The site on this L-dopachrome isomerase from Synechococcales poses a problem of mixed chemistry. Its helices carry many glutamates, interspersed with lysine, amide side chains and a little exposed leucine, and they give way to a loop containing glycine and proline. A nanobody has to cover the nonpolar patches while finding partners for the polar groups it takes out of water. All structures and binding outcomes here are computed predictions, not measurements.

Target sequence: MPLINIQASVPAVADANSLLQELSSKLAELLGKPEKYVMTSLQCGVPMTFSGNTEPTCYVEVKSIGALDGSRTQEVSELVCGHIEQNLGIPADRIYIGFEDVPARLWGWNGSTFG

Starting nanobody: EVQLVESGGGLVQPGGSLRLSCAASGFMFKFFAMSWVRQAPGKGLEWVATIRSSGSKTDYVDSVKGRFTISRDNAKKSLYLQMNSLRAEDTAVYYCARGNKRLLGRMYRGQGTLVTVSS

Predicted starting complex, target first:
Amino acid sequence: MPLINIQASVPAVADANSLLQELSSKLAELLGKPEKYVMTSLQCGVPMTFSGNTEPTCYVEVKSIGALDGSRTQEVSELVCGHIEQNLGIPADRIYIGFEDVPARLWGWNGSTFG
Amino acid sequence: EVQLVESGGGLVQPGGSLRLSCAASGFMFKFFAMSWVRQAPGKGLEWVATIRSSGSKTDYVDSVKGRFTISRDNAKKSLYLQMNSLRAEDTAVYYCARGNKRLLGRMYRGQGTLVTVSS
């Protein structure tokens, strides 16, 4: 049930679908979750600032039912920042990630919830 | 933290072969593209080759295509460069690096291993 939303100030890239598919596969493996429940999304060309300037920057939301405790958020941060840096050229020190551990009752899918 | 340790450099004659190795630690190696970059004496860094995290796709600078092969073993957290038909212009310090061509000047890289091609 992981969701990753990516907002980036850089222009759209031609291979966005490959970027998202690779990230989906890597996240599923890292979190020990079935990929069938992983959603990834990317929005480019977003007007953004970080540190008072408009240099390339990125905001990421990661939501999951569990699997976000202990060292796991550090591991997800390493994976996501590295993946974005390698594929979008955005420096890791200009990437924010917000994490949210969502109760299964608050995650809707297929006309029901997971809780 | 991130550590990259290169080995396998040495002195070889033109037309010879060498195999470089890189031992990686301190990061989730299997999730990242890896590269070899090199620096000839008195020159800047040159990107040589990149391999995707799965090992399924490789890319090379034109001057080494057909002579060099990049490979990886994710279970051993190791990166390799097989260098065949070596030429004098291949003389350089070779660095193992995390990243791809886009990140050339900013890639984390190891200490390097010297390859000298000379008769």

Numbering is sequential along each chain and follows no antibody scheme. Each mutant is built on the baseline, the best design so far, and compared with it.

The first mutant has asparagine in place of Lys30, a CDR1 residue that forms a salt bridge with target Glu29. Predicted binding deteriorates sharply versus the baseline. No reliable bound arrangement emerges, plausibly because a short, neutral amide cannot supply the charge pairing that steadies the starting pose.

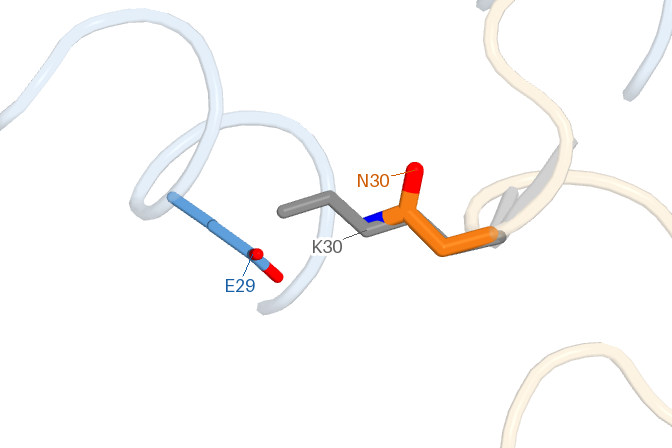
Asparagine (orange) in place of binder Lys30 (gray), with target Glu29 (blue). Each close-up shows one of several predicted models, with close polar atoms joined by dashes; the text follows the consensus of the predictions, so the two can differ.

Histidine in place of Met28 comes with serine in place of Ala33, both in CDR1. The methionine lies against target Glu75, Glu78 and Leu79, and the alanine makes a backbone hydrogen bond to target Gln86. In silico, this looks like a downgrade. The serine keeps that bond, but the histidine moves to target Leu30, and binder Phe32 leaves target Gly82. Lost methionine packing is a likely cost, though the edits are not separated.

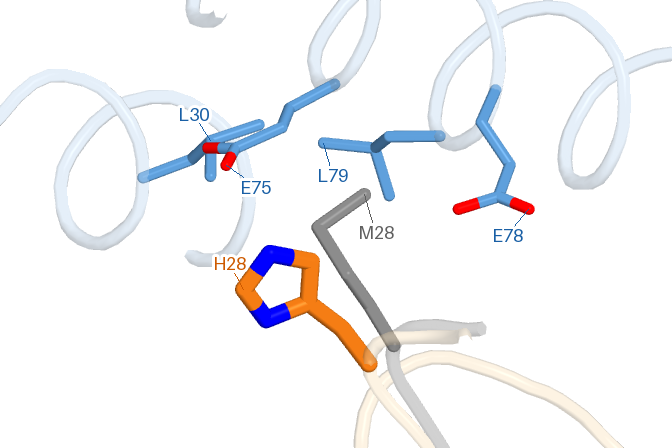
Histidine in place of binder Met28, with target Leu30, Glu75, Glu78 and Leu79.

Isoleucine in place of Lys30 is paired with phenylalanine in place of Arg106 in CDR3. The lysine pairs with target Glu29, while the arginine only grazes target Gly89 and Pro91. This mutant is predicted to grip the target far worse. It has no dependable pose, which losing the lysine could explain without any contribution from the other edit.

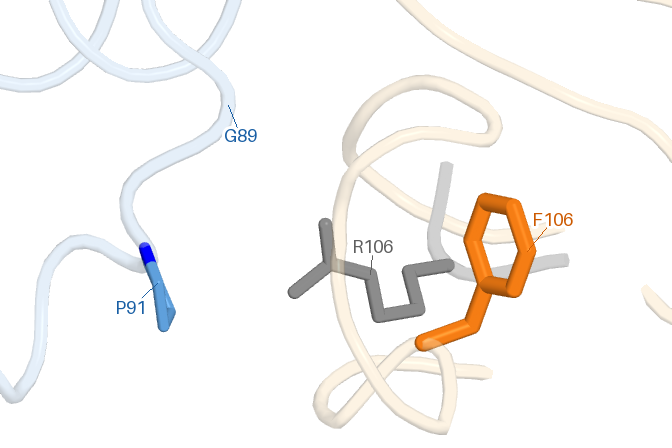
Phenylalanine in place of binder Arg106, with target Gly89 and Pro91.

Valine in place of Lys30 changes only the partner of target Glu29. The computed verdict is a badly impaired binder, again without a settled placement. Polar and nonpolar replacements fare alike, suggesting that this baseline depends on the lysine's charge and reach.

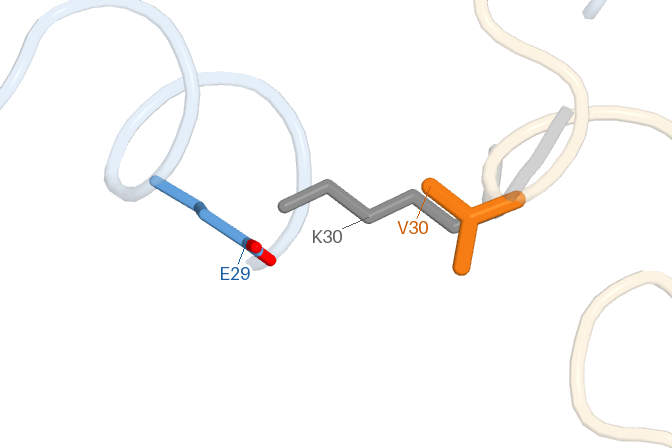
Valine in place of binder Lys30, with target Glu29.

In CDR2, aspartate goes in place of Ser53, which just brushes target Lys26. Predicted binding improves, and this mutant becomes the baseline. The aspartate forms a salt bridge with target Lys26 and rests against target Gln86, making side-chain and backbone hydrogen bonds there. The pose shifts, bringing binder Phe31, Phe32 and Ala33 against target Glu78, Glu85 and Gln86, respectively. Binder Met28 leaves target Leu79, binder Phe31 loses its backbone bond to target Lys26, and even the salt bridge of binder Lys30 goes. The new polar anchor apparently outweighs these losses.

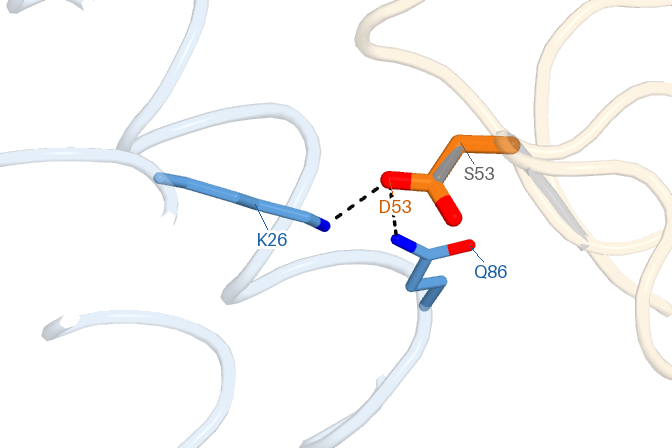
Aspartate in place of binder Ser53, with target Lys26 and Gln86 and the old binder laid onto the new pose.

Tyrosine in place of Leu103 alters a CDR3 residue that sits against target Glu85 and Pro91. The calculation points to a downgrade. The tyrosine keeps those contacts, reaches target Gly89 and hydrogen-bonds to target Glu85, whose backbone also gains a bond from binder Asn100. However, binder Arg106 now lies near target Arg94, and their repulsion may outweigh the gains.

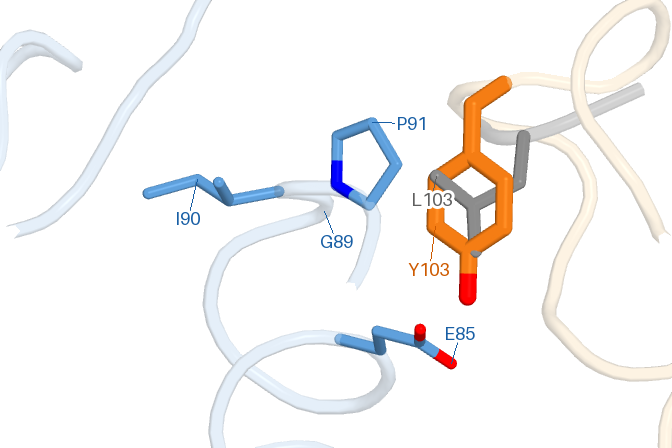
Tyrosine in place of binder Leu103, with target Glu85, Gly89, Ile90 and Pro91.

Methionine goes in place of Phe31, whose ring rests on target Glu78 and Leu79. The modelled grip is far weaker, with no trustworthy pose to inspect. A flexible chain probably cannot replace the broad, rigid face that the ring presents to this helix.

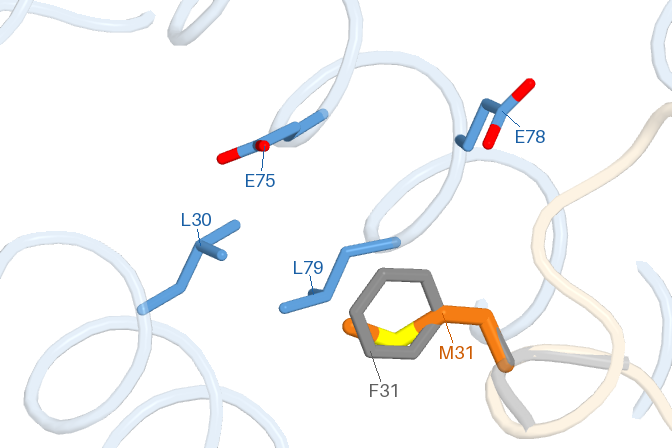
Methionine in place of binder Phe31, laid onto the earlier pose, with target Leu30, Glu75, Glu78 and Leu79.

Tyrosine goes in place of Arg102, a CDR3 residue that hydrogen-bonds to the backbone of target Asn87 and lies along target Leu88 and Gly89. The predicted verdict is an impaired binder. The ring merely skims target Gly89, perhaps because it cannot follow the surface as a long, flexible chain can.

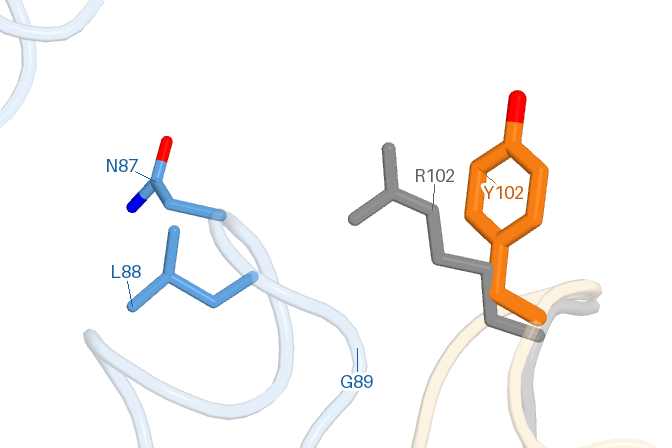
Tyrosine in place of binder Arg102, with target Asn87, Leu88 and Gly89.

Serine in place of Arg52 accompanies lysine in place of Leu103. From CDR2, the arginine pairs with target Glu22, leans on target Gln86 and hydrogen-bonds to target Asn87; the leucine covers target Glu85 and Pro91. Computed binding deteriorates greatly. Neither new residue holds a lasting contact, and the pose shifts, restoring the salt bridge of binder Lys30 but losing packing from binder residues 31 to 33. Either edit could be responsible.

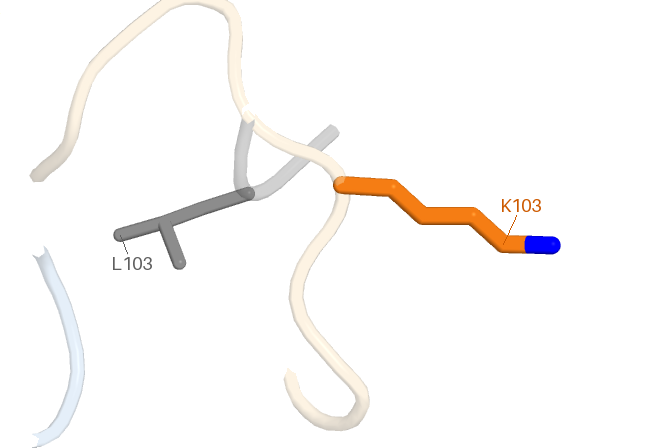
Lysine in place of binder Leu103, with the old binder laid onto the new pose and no target residue near enough to draw.

Isoleucine in place of Arg102 comes with valine in place of Arg106. The former arginine runs along target Asn87 to Gly89, while the latter now touches target Pro91 and pairs with target Asp93. In silico, this looks like a large downgrade. The isoleucine makes only glancing contacts, the valine has no steady partner, and the pose again shifts toward the starting CDR1 contacts. CDR3's hold on the target loop may help to position the whole nanobody.

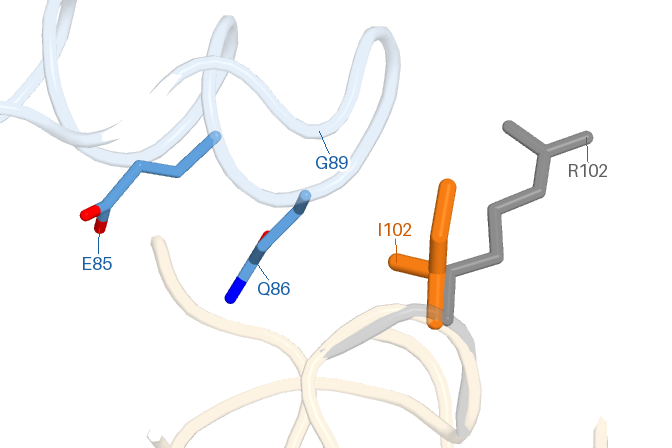
Isoleucine in place of binder Arg102, with target Glu85, Gln86 and Gly89 and the old binder laid onto the new pose.

Tyrosine goes in place of Phe32, which lies over target Glu78, Gly82 and Glu85. This mutant is predicted to grip better and becomes the baseline. The ring keeps its packing and adds a hydrogen bond to target Glu78. Glycine leaves room on a helix for a flat ring, and the hydroxyl likely suits the acidic rim, enough to offset binder Asp53 now sitting near target Glu22.

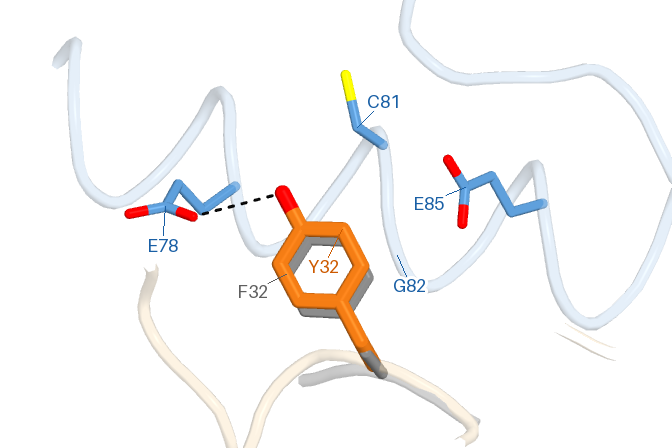
Tyrosine in place of binder Phe32, with target Glu78, Cys81, Gly82 and Glu85.

Tryptophan in place of Tyr32 is combined with methionine in place of Arg102, changing both the ring over target Gly82 and the chain along target Asn87 to Gly89. The computed verdict is an improved binder, and both edits join the baseline. The tryptophan keeps the tyrosine's contacts, including the hydrogen bond, and extends to target Cys81 and Ala92. The methionine retains the arginine's packing without its bond to the target backbone, and binder Arg98 loses a salt bridge to target Glu85. The larger ring is a plausible source of the gain, but neither edit is tested alone.

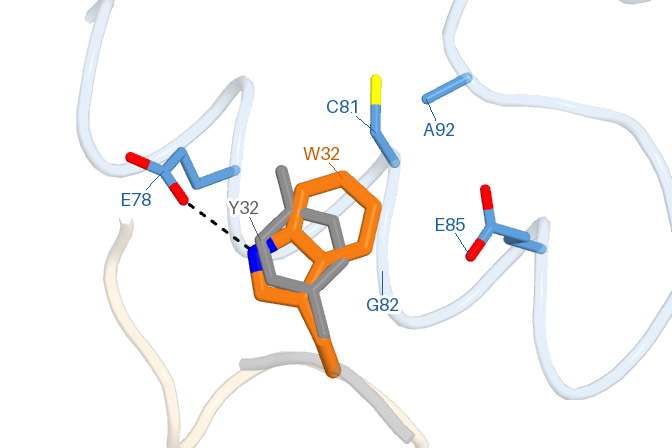
Tryptophan in place of binder Tyr32, with target Glu78, Cys81, Gly82, Glu85 and Ala92.

Arginine goes in place of Trp32, which spans target Glu78, Cys81, Gly82, Glu85 and Ala92. Predicted binding deteriorates. The arginine forms a salt bridge with target Glu85 but gives up the packing, so complementary charge seems an incomplete substitute for covering this patch.

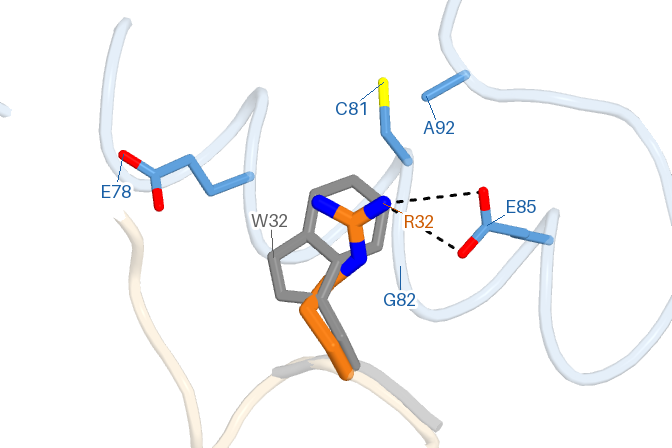
Arginine in place of binder Trp32, with target Glu78, Cys81, Gly82, Glu85 and Ala92.

Valine goes in place of Phe27, a CDR1 residue in marginal contact with target Glu78. As modelled, it looks like a downgrade. The valine is equally peripheral, so the contacts do not explain the result; the ring may support the shape of CDR1.

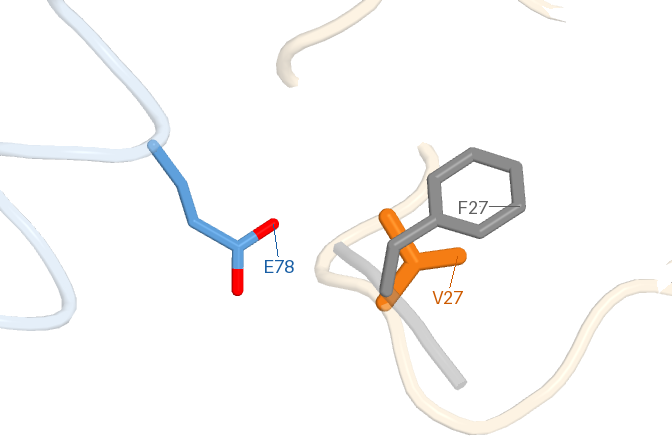
Valine in place of binder Phe27, with target Glu78.

Tyrosine goes in place of Arg52, which engages target Glu22, Gln86 and Asn87 while lying near the like charge of target Lys26. The predicted grip is far worse. The tyrosine keeps only the packing on target Gln86, and binder Asp53 loses its backbone bond there, although binder Met102 gains contact with target Asn87. The arginine's salt bridge and hydrogen bond appear to be worth much more than relief from repulsion.

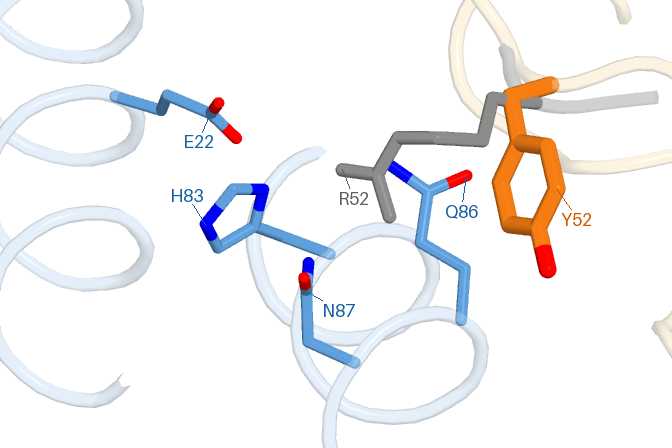
Tyrosine in place of binder Arg52, with target Glu22, His83, Gln86 and Asn87.

Threonine in place of Arg52 and tyrosine in place of Asp53 change the CDR2 pair that meets target Glu22, Lys26, Gln86 and Asn87. The modelled verdict is a severely impaired binder. The threonine finds no stable partner, and the tyrosine lies on target Glu22 and Lys26 with no charge to offer. The pose shifts, and binder Trp32 loses target Glu78, suggesting that the charged pair also helps to seat CDR1.

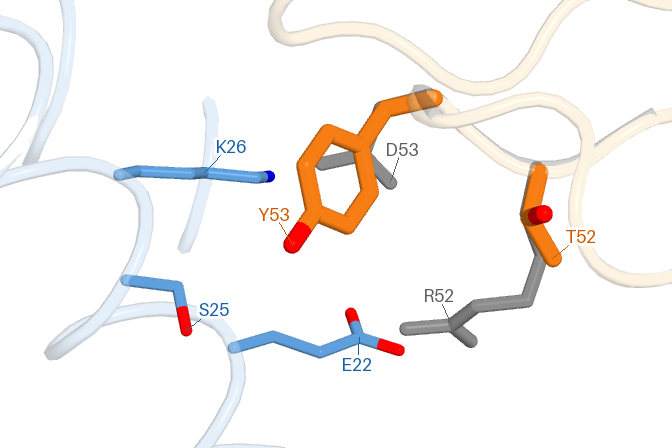
Threonine and tyrosine in place of binder Arg52 and Asp53, with target Glu22, Ser25 and Lys26 and the old binder laid onto the new pose.

Tyrosine goes in place of Phe27, at the fringe of target Glu78. Predicted binding holds steady, and the baseline keeps phenylalanine. The contact remains faint. Taken with the valine mutant, this fits a structural role for an aromatic ring, with little use for a hydroxyl.

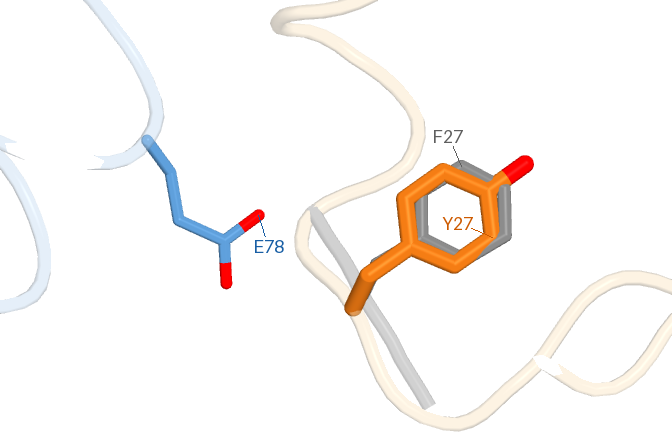
Tyrosine in place of binder Phe27, with target Glu78.

Methionine goes in place of Trp32, the ring that covers the patch around target Gly82 and hydrogen-bonds to target Glu78. In silico, this is a large downgrade. The methionine touches only target Glu78 and Gly82 and makes no hydrogen bond. Nonpolar character alone seems insufficient here.

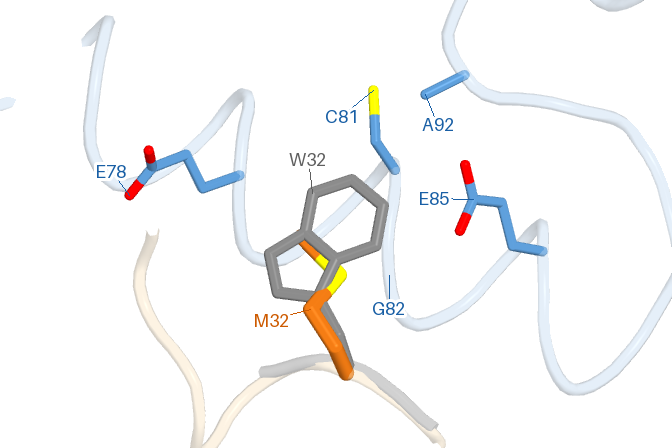
Methionine in place of binder Trp32, with target Glu78, Cys81, Gly82, Glu85 and Ala92.

Serine goes in place of Gly99, a CDR3 residue that scarcely meets target Glu85. This mutant is expected to grip the target worse. The serine makes no persistent contact, binder Asn100 switches its hydrogen bond from the backbone of target Gln86 to that of target Glu85, and binder Met102 leaves target Leu88 and Gly89. Glycine probably permits a loop shape that positions its neighbours.

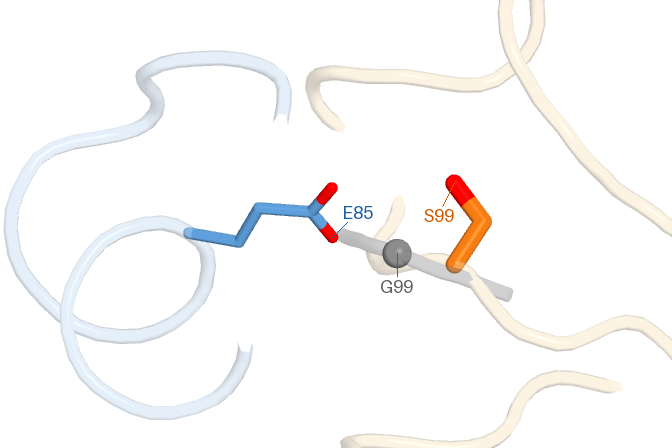
Serine in place of binder Gly99, with target Glu85.

The best design overall has tryptophan in place of Phe32, aspartate in place of Ser53 and methionine in place of Arg102. It is predicted to bind far better than the start, with a confidently modelled interface.

Final nanobody: EVQLVESGGGLVQPGGSLRLSCAASGFMFKFWAMSWVRQAPGKGLEWVATIRDSGSKTDYVDSVKGRFTISRDNAKKSLYLQMNSLRAEDTAVYYCARGNKMLLGRMYRGQGTLVTVSS

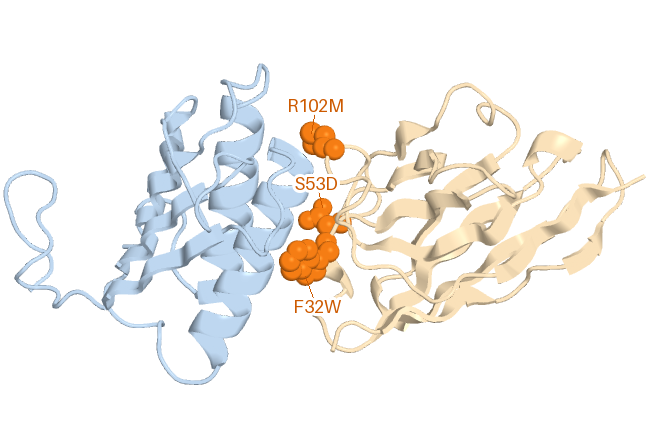
The whole final complex, with the target pale blue, the binder pale orange and the side chains that differ from the start as orange spheres.

The predictions favor a binder that lays aromatic rings on the target helix from Glu78 to Glu85 and secures them with matched charges nearby. Binder position 31 prefers phenylalanine to methionine, and position 32 prefers a broad ring that can donate a hydrogen bond to target Glu78. Binder Arg52 and Asp53 complement target Glu22 and Lys26 while also holding target Gln86 and Asn87. Binder Lys30 matters in the starting pose, although its salt bridge is absent from the final one.

Around this core, the predictions favor keeping the binder's aromatic ring at 27, methionine at 28 and glycine at 99, with a long, flexible chain at 102 and with Leu103 and Arg106 against target Pro91. They disfavor trading the central rings for flexible chains, removing the CDR2 charges, or placing tyrosine at binder positions 102 or 103, even where it adds contacts.